# Antibody substitutions against a phage-related protein from Xanthomonadales

A glutamate at the end of a helix marked the binding site on this target, a phage-related protein from Xanthomonadales. In the starting antibody Fv, three heavy-chain (HC) side chains converged on it, while the light chain (LC) lay mainly along a neighbouring helix. Every structure and outcome here was computed, and none was measured.

Target sequence: MTRESGLNDVHIDHIFAIELALEGLLPLLIDASPKRNEAIALLQTWAELETSKYEEIQLGELANTVLKRVHSMR

Starting design: VH: QVQLQQPGAELVKPGASVKLSCKASGYTFTSSSMHWVKQRPGRGLEWIGRINLLADRIAYNEKFKSKATLTVDKPSSTAYMALSSLTSADSAVYYCARTSLEDEYQEFYWGQGTTLTVSS VL: QAVVTQESALTTSPGETVTLTCRSSTGAITDTQPINWVQEKPDHLFTGLIGGFSNRIPGVPARFSGSLIGDKAALTITGGQTEDEAIYFCALQINGLYVFGGGTKLTVL

Folding the sequences together gives this model.
Amino acid sequence: MTRESGLNDVHIDHIFAIELALEGLLPLLIDASPKRNEAIALLQTWAELETSKYEEIQLGELANTVLKRVHSMR
Amino acid sequence: QVQLQQPGAELVKPGASVKLSCKASGYTFTSSSMHWVKQRPGRGLEWIGRINLLADRIAYNEKFKSKATLTVDKPSSTAYMALSSLTSADSAVYYCARTSLEDEYQEFYWGQGTTLTVSS
Amino acid sequence: QAVVTQESALTTSPGETVTLTCRSSTGAITDTQPINWVQEKPDHLFTGLIGGFSNRIPGVPARFSGSLIGDKAALTITGGQTEDEAIYFCALQINGLYVFGGGTKLTVL
């Protein structure tokens, strides 16, 4: 059940679940991919975005999380 | 083996400009970022900026935006930093340093630095 | 502007363990935030030690390790040696930019 602020809470929960899924799945898929190095290069470019925009800061943080997990698998 | 070749020293007069070079070898130049760093005694290290050669994006430390201009010549695998309107405060050792974009390690590999002396 | 703070100087003895720290003015350093450690020896010889995710750079002795301790990044030298006398810098990535610390002079007596 959601109130009006609870509708916003449901959307926040969905975004969080998506972030967890990406952080969990992307390292596995990237490490197994024949395009592993190309995917890593994209993540490194996202990590280097110099920005004050919230969505780009979040993209950079996700990229570094995935990069760290790819490193940990090796 | 990653190698970054820099001239050992440059002597210039106040008010002039200088263009410092960094010749890269031993890796894929265009799948990397080239960083520039300033060192003065007692002042630690100051990150000046970076060119991400894969995305063709340049980022500067705000302190250096009006002082430094970063460029590259991709065919010769050479990075450049131009410094303008030189004063004695620009006397320092300047390093180029490389990070790879094609691996997850985010490791800095350093040149040996160019000692810039601004003297009248 | 973010400021990264390190101890100015530390002294250790051969065989002892020493820990150097790196603190950010922007808050606690997180385990996904890249932190590099670099060693400077005489004649401006810079050598990377620890990559952005606590990865020891190839060729670096196993006595060097990177970690988080509380809110700070740490470089630990386990069983320090006389050749470890050097200046150590950390570099922190913040919103796509890099900030270096002021450096720690390590003396091994």

Numbering is sequential along each chain and follows no antibody scheme. Each trial was compared with the parent, the best design up to that point.

## 1. HC S33K

Predicted affinity fell sharply with S33K in CDR-H1. HC Ser33 had hydrogen-bonded to that glutamate, target Glu48, and the lysine variant could not be placed reliably on the target. Although its charge complements the acid, lysine was probably too long for a space shared with HC Arg50 and Asn52.

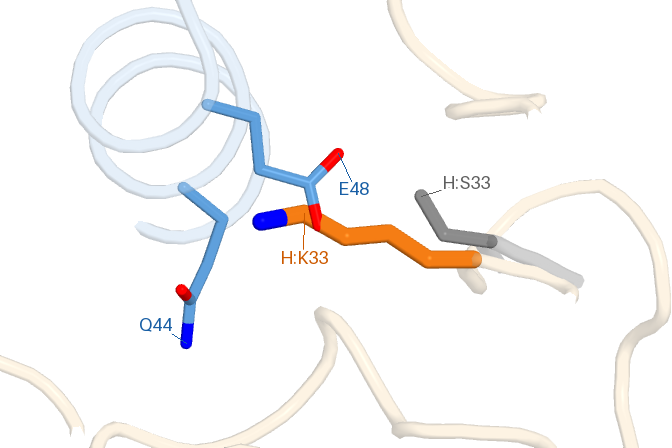
HC S33K laid onto the parent's pose, with the old side chain in gray, the new one in orange and target Gln44 and Glu48 in blue. These views use one predicted model apiece and draw its polar contacts as dashes; some don't hold up in repeat predictions, and the text doesn't count them.

## 2. HC N52G

The CDR-H2 substitution N52G was predicted to be severely damaging. HC Asn52 had bridged target Thr45 and Glu48 with hydrogen bonds, and no dependable binding mode emerged without it. Glycine has no side chain to make either bond and may also have loosened the loop.

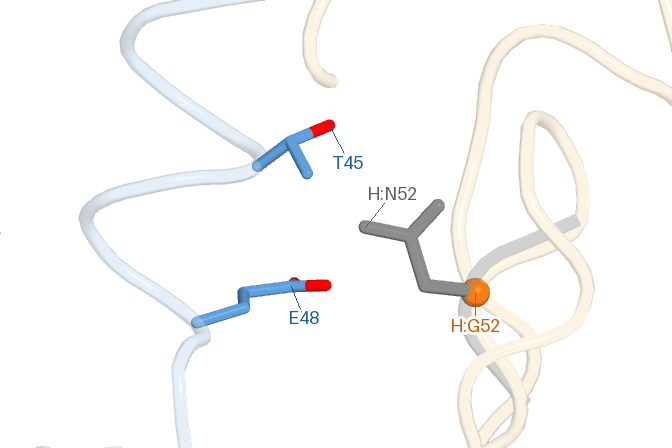
HC N52G laid onto the parent's pose, beside target Thr45 and Glu48.

## 3. HC R50Y

R50Y, also in CDR-H2, came out far behind in the prediction. HC Arg50 had rested against target Glu48, forming a salt bridge to its side chain and a hydrogen bond to its backbone. The variant's position on the target was uncertain, plausibly because a rigid, neutral ring could not replace that charged grip.

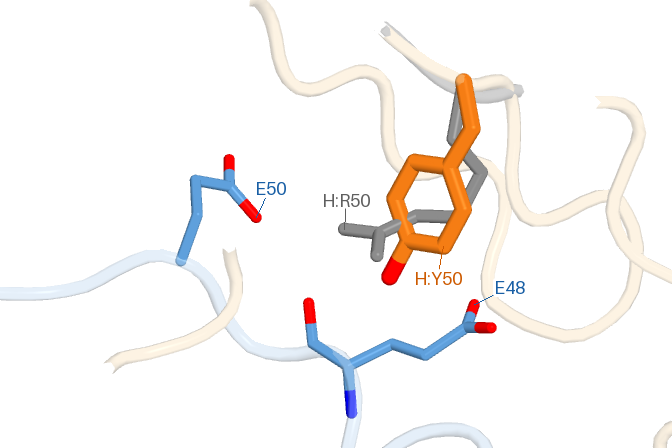
HC R50Y superimposed on the parent's pose, near target Glu48 and Glu50.

## 4. LC P34L and F53I

With P34L in CDR-L1 and F53I in CDR-L2, predicted affinity fell. LC Leu34 touched target Asn64 as the proline had, but LC Ile53 kept none of the phenylalanine's steady contacts with target Asn64, Leu67 and Lys68. LC Asp31 lost its salt bridge to target Lys68, while LC Gln93 gained a hydrogen bond to the backbone of target Ala47. Removing the ring was a likely cause, though neither substitution was tested alone.

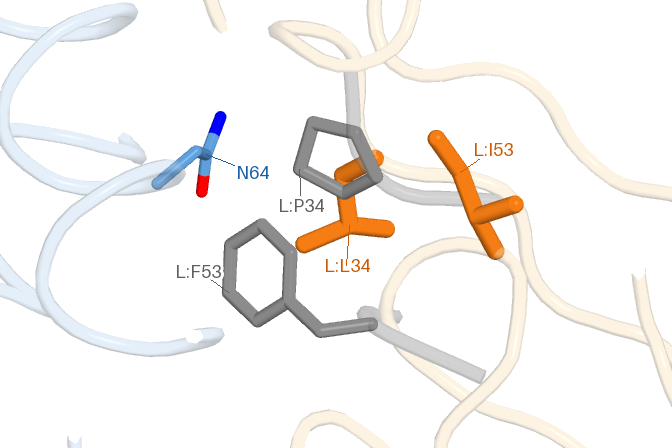
LC P34L and F53I near target Asn64, with the parent laid onto the new pose.

## 5. HC E104T

E104T in CDR-H3 came out ahead in the prediction, and the variant became the parent. HC Glu104 had formed a salt bridge with target Arg36 and leaned on target Val70 and His71. Threonine gave up that bridge but kept the packing, reached target Ile40 and hydrogen-bonded to His71. Its methyl and hydroxyl groups seemed to suit this partly nonpolar patch, even though the salt bridge from LC Asp31 to target Lys68 also disappeared.

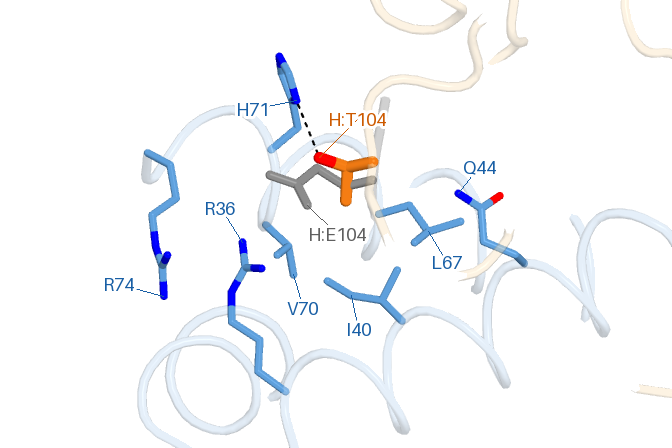
HC E104T among target residues including Arg36, Ile40, Val70 and His71.

## 6. HC S33R

S33R was predicted to be highly damaging. Arginine replaced the serine that hydrogen-bonded to target Glu48, and no convincing complex resulted. As with lysine, the inference was that a favorable charge could not make up for excess length.

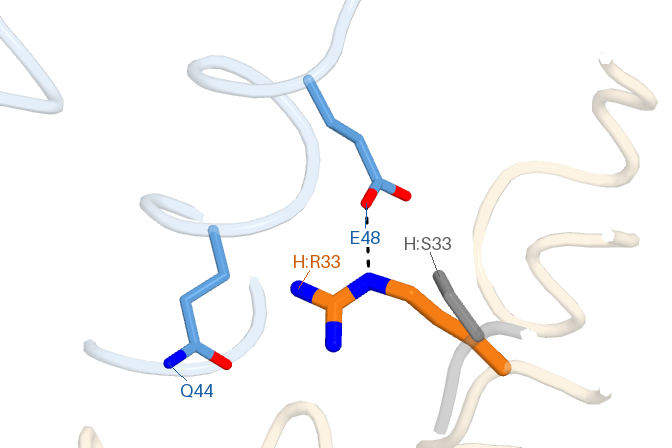
HC S33R with target Gln44 and Glu48.

## 7. LC N55T

N55T in CDR-L2 was predicted to be tolerated, with no clear gain, so the parent stayed. LC Asn55 had touched target His71, and threonine added a hydrogen bond to that contact. The backbone of HC Thr104 also bonded to His71, and LC Asp31 regained its salt bridge to target Lys68. These additions did not explain the level outcome.

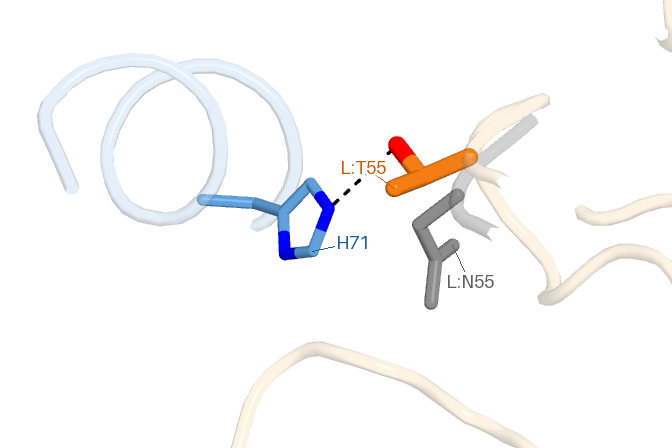
LC N55T beside target His71.

## 8. HC Y105D

Predicted affinity hardly moved with Y105D in CDR-H3, and the substitution was not kept. In this parent HC Tyr105 made no consistent contact with the target, and neither did the aspartate, which probably explained why so large a chemical change mattered so little.

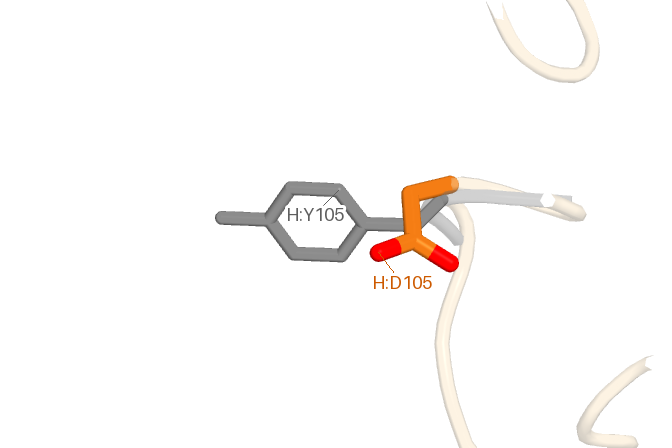
HC Y105D, with no target residue near enough to be drawn.

## 9. LC F53Y and Q93R

Predicted affinity rose when F53Y was paired with Q93R in CDR-L3, and both were carried forward. LC Tyr53 preserved the ring's contacts with target Leu67 and Lys68 and extended them to His71. LC Arg93 hydrogen-bonded to target Gln44, whereas the shorter glutamine had bonded to target Asn64.

Elsewhere, LC Asp31 traded its backbone hydrogen bond to target Lys68 for packing and a salt bridge, and HC Glu102 met target Asn37. HC Thr104 lost touch with target Val70, as did LC Pro34 with target Asn64. The gain could not be assigned to either substitution alone.

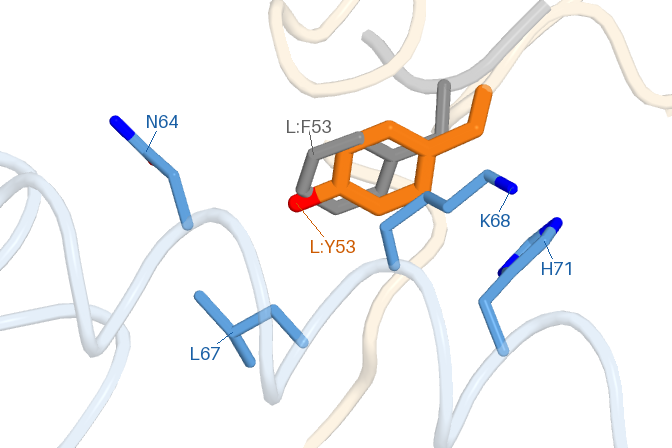
LC F53Y with target Asn64, Leu67, Lys68 and His71.

## 10. HC L101F and LC Y98F

Together, L101F in CDR-H3 and Y98F in CDR-L3 came out far behind in the prediction. HC Phe101 still lay against target Ala41 and Gln44 and also reached Glu48, but the leucine's backbone-to-backbone hydrogen bond with Ala41 was gone. LC Phe98 lacked the tyrosine's glancing contact with target Glu48.

Hydrogen bonds from HC Asn52 to target Thr45 and from LC Arg93 to target Gln44 broke, and HC Glu102 left target Asn37. New bonds from LC Tyr53 and Arg93 to the target backbone did not compensate. The bulkier ring may have shifted the centre of the interface, though the missing hydroxyl could also have contributed.

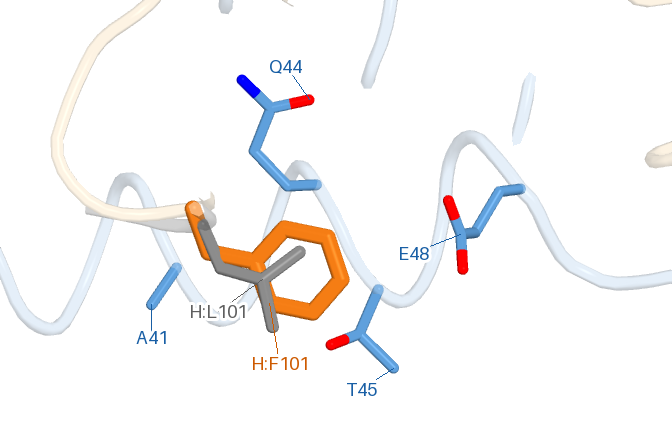
HC L101F with target Ala41, Gln44, Thr45 and Glu48.

## 11. LC R93L

R93L was predicted to be damaging. Leucine settled against target Ala47 but could not reproduce the arginine's hydrogen bond to target Gln44. LC Asp31 swapped its salt bridge and packing with target Lys68 for a backbone hydrogen bond, and LC Pro34 replaced LC Thr32 against target Asn64. This suggested that LC position 93 benefited from a long, polar side chain.

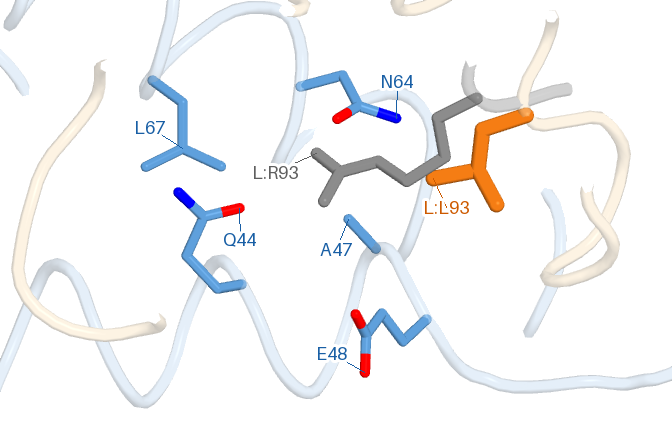
LC R93L among target Gln44, Ala47, Glu48, Asn64 and Leu67.

## 12. LC G52L

Predicted affinity fell with G52L in CDR-L2. The glycine had only grazed target His71, and the leucine only brushed target Gln44. Nearby, however, LC Tyr53 parted from His71, LC Arg93 lost its bond to Gln44 and LC Thr32 left target Asn64, while HC Asn52 gained packing against target Glu48. The added bulk apparently displaced useful neighbours.

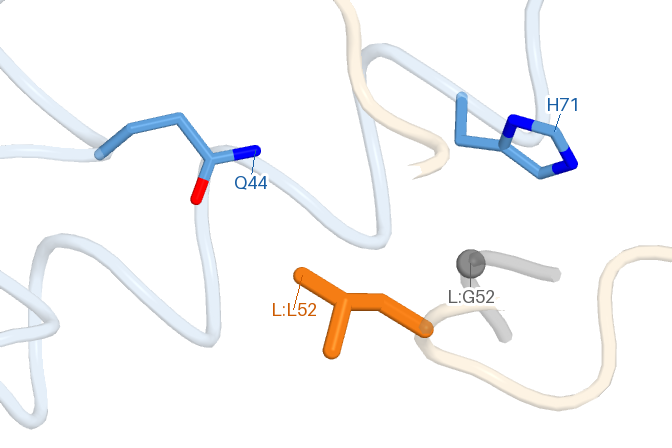
LC G52L with target Gln44 and His71.

## 13. HC L54W

The CDR-H2 substitution L54W left the design far behind in the prediction. HC Leu54 had sat against target Ala41, and the tryptophan variant found no well-defined position. The helix surface at this small residue may have left too little room for an indole ring.

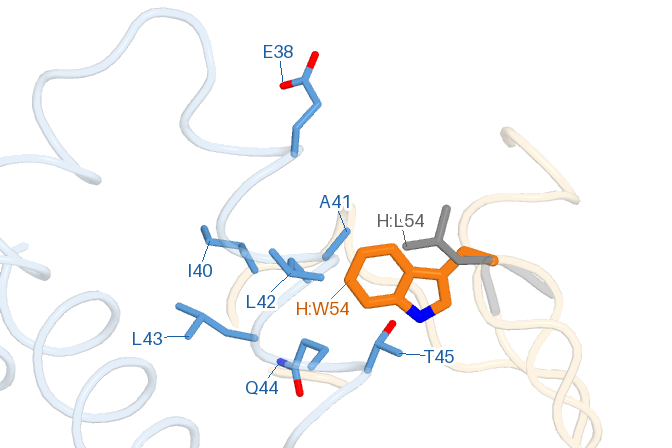
HC L54W laid onto the parent's pose, near target Ala41 and neighbours including Glu38, Leu42 and Thr45.

## 14. LC N55T

Tried on the parent carrying LC Tyr53 and Arg93, N55T was predicted to be advantageous and was kept. Here LC Asn55 already touched and hydrogen-bonded to target His71, and threonine did the same, so the contacts did not account for the gain. The contrast with trial 7 suggested that the substitution's value depended on its surroundings.

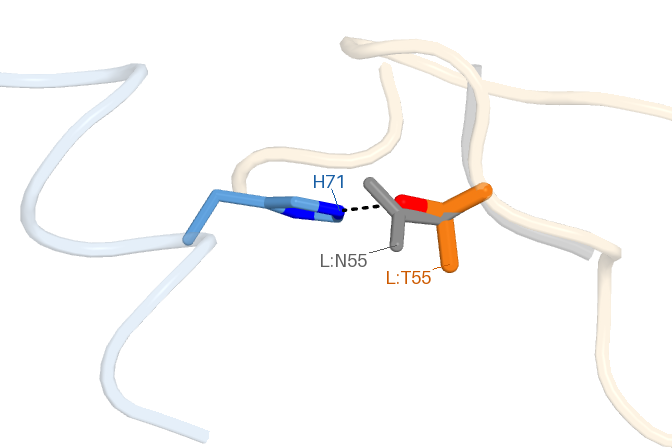
LC N55T next to target His71.

## 15. HC Y105D and LC T30K

Y105D combined with T30K in CDR-L1 came out about level in the prediction, and neither was adopted. HC Asp105 touched target His71, as the tyrosine did in this parent. LC Lys30 just reached target Glu61, whereas the threonine had made no lasting contact. HC Thr104 gained contacts with target Gln44 and Val70, and LC Tyr53 bonded to the backbone of target Asn64. A lost hydrogen bond from LC Tyr98 to target Glu48 may have offset these gains.

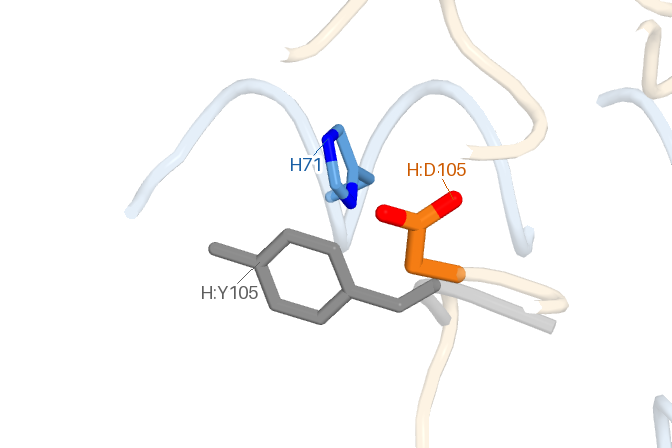
HC Y105D beside target His71.

## The final design

The best design was that of trial 14, carrying HC E104T and LC F53Y, N55T and Q93R. It came out far ahead of the start in the prediction, with an interface modelled at moderate confidence.

Final design: VH: QVQLQQPGAELVKPGASVKLSCKASGYTFTSSSMHWVKQRPGRGLEWIGRINLLADRIAYNEKFKSKATLTVDKPSSTAYMALSSLTSADSAVYYCARTSLEDTYQEFYWGQGTTLTVSS VL: QAVVTQESALTTSPGETVTLTCRSSTGAITDTQPINWVQEKPDHLFTGLIGGYSTRIPGVPARFSGSLIGDKAALTITGGQTEDEAIYFCALRINGLYVFGGGTKLTVL

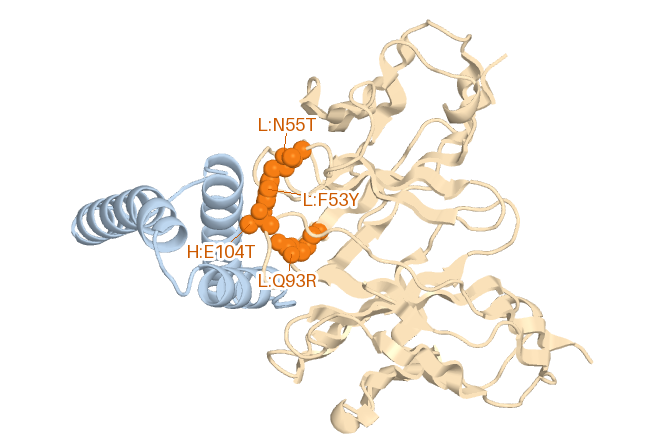
The whole final complex, with the target in pale blue, the binder in pale orange and side chains that differ from the start as orange spheres.

## What this target wanted from a binder

The predictions favored a closely fitted polar network around target Glu48: a small hydroxyl at HC Ser33, a positive charge at HC Arg50 and an amide at HC Asn52, joined by the hydroxyl of LC Tyr98. Leucines at HC positions 54 and 101 covered target Ala41, while LC Arg93, HC Gln106 and the backbone of HC Asp103 hydrogen-bonded to target Gln44. Around target His71, they favored threonines at HC 104 and LC 55, with an aromatic ring at LC 53 that also spanned target Leu67 and Lys68. HC 105 accepted either tyrosine or aspartate.

The predictions argued against long basic side chains at HC 33, removing the partners of target Glu48, adding bulk at HC 54 or LC 52, and placing leucine at LC 93. Phenylalanine at HC 101 and isoleucine at LC 53 also looked unfavorable, although each was tried only alongside another substitution.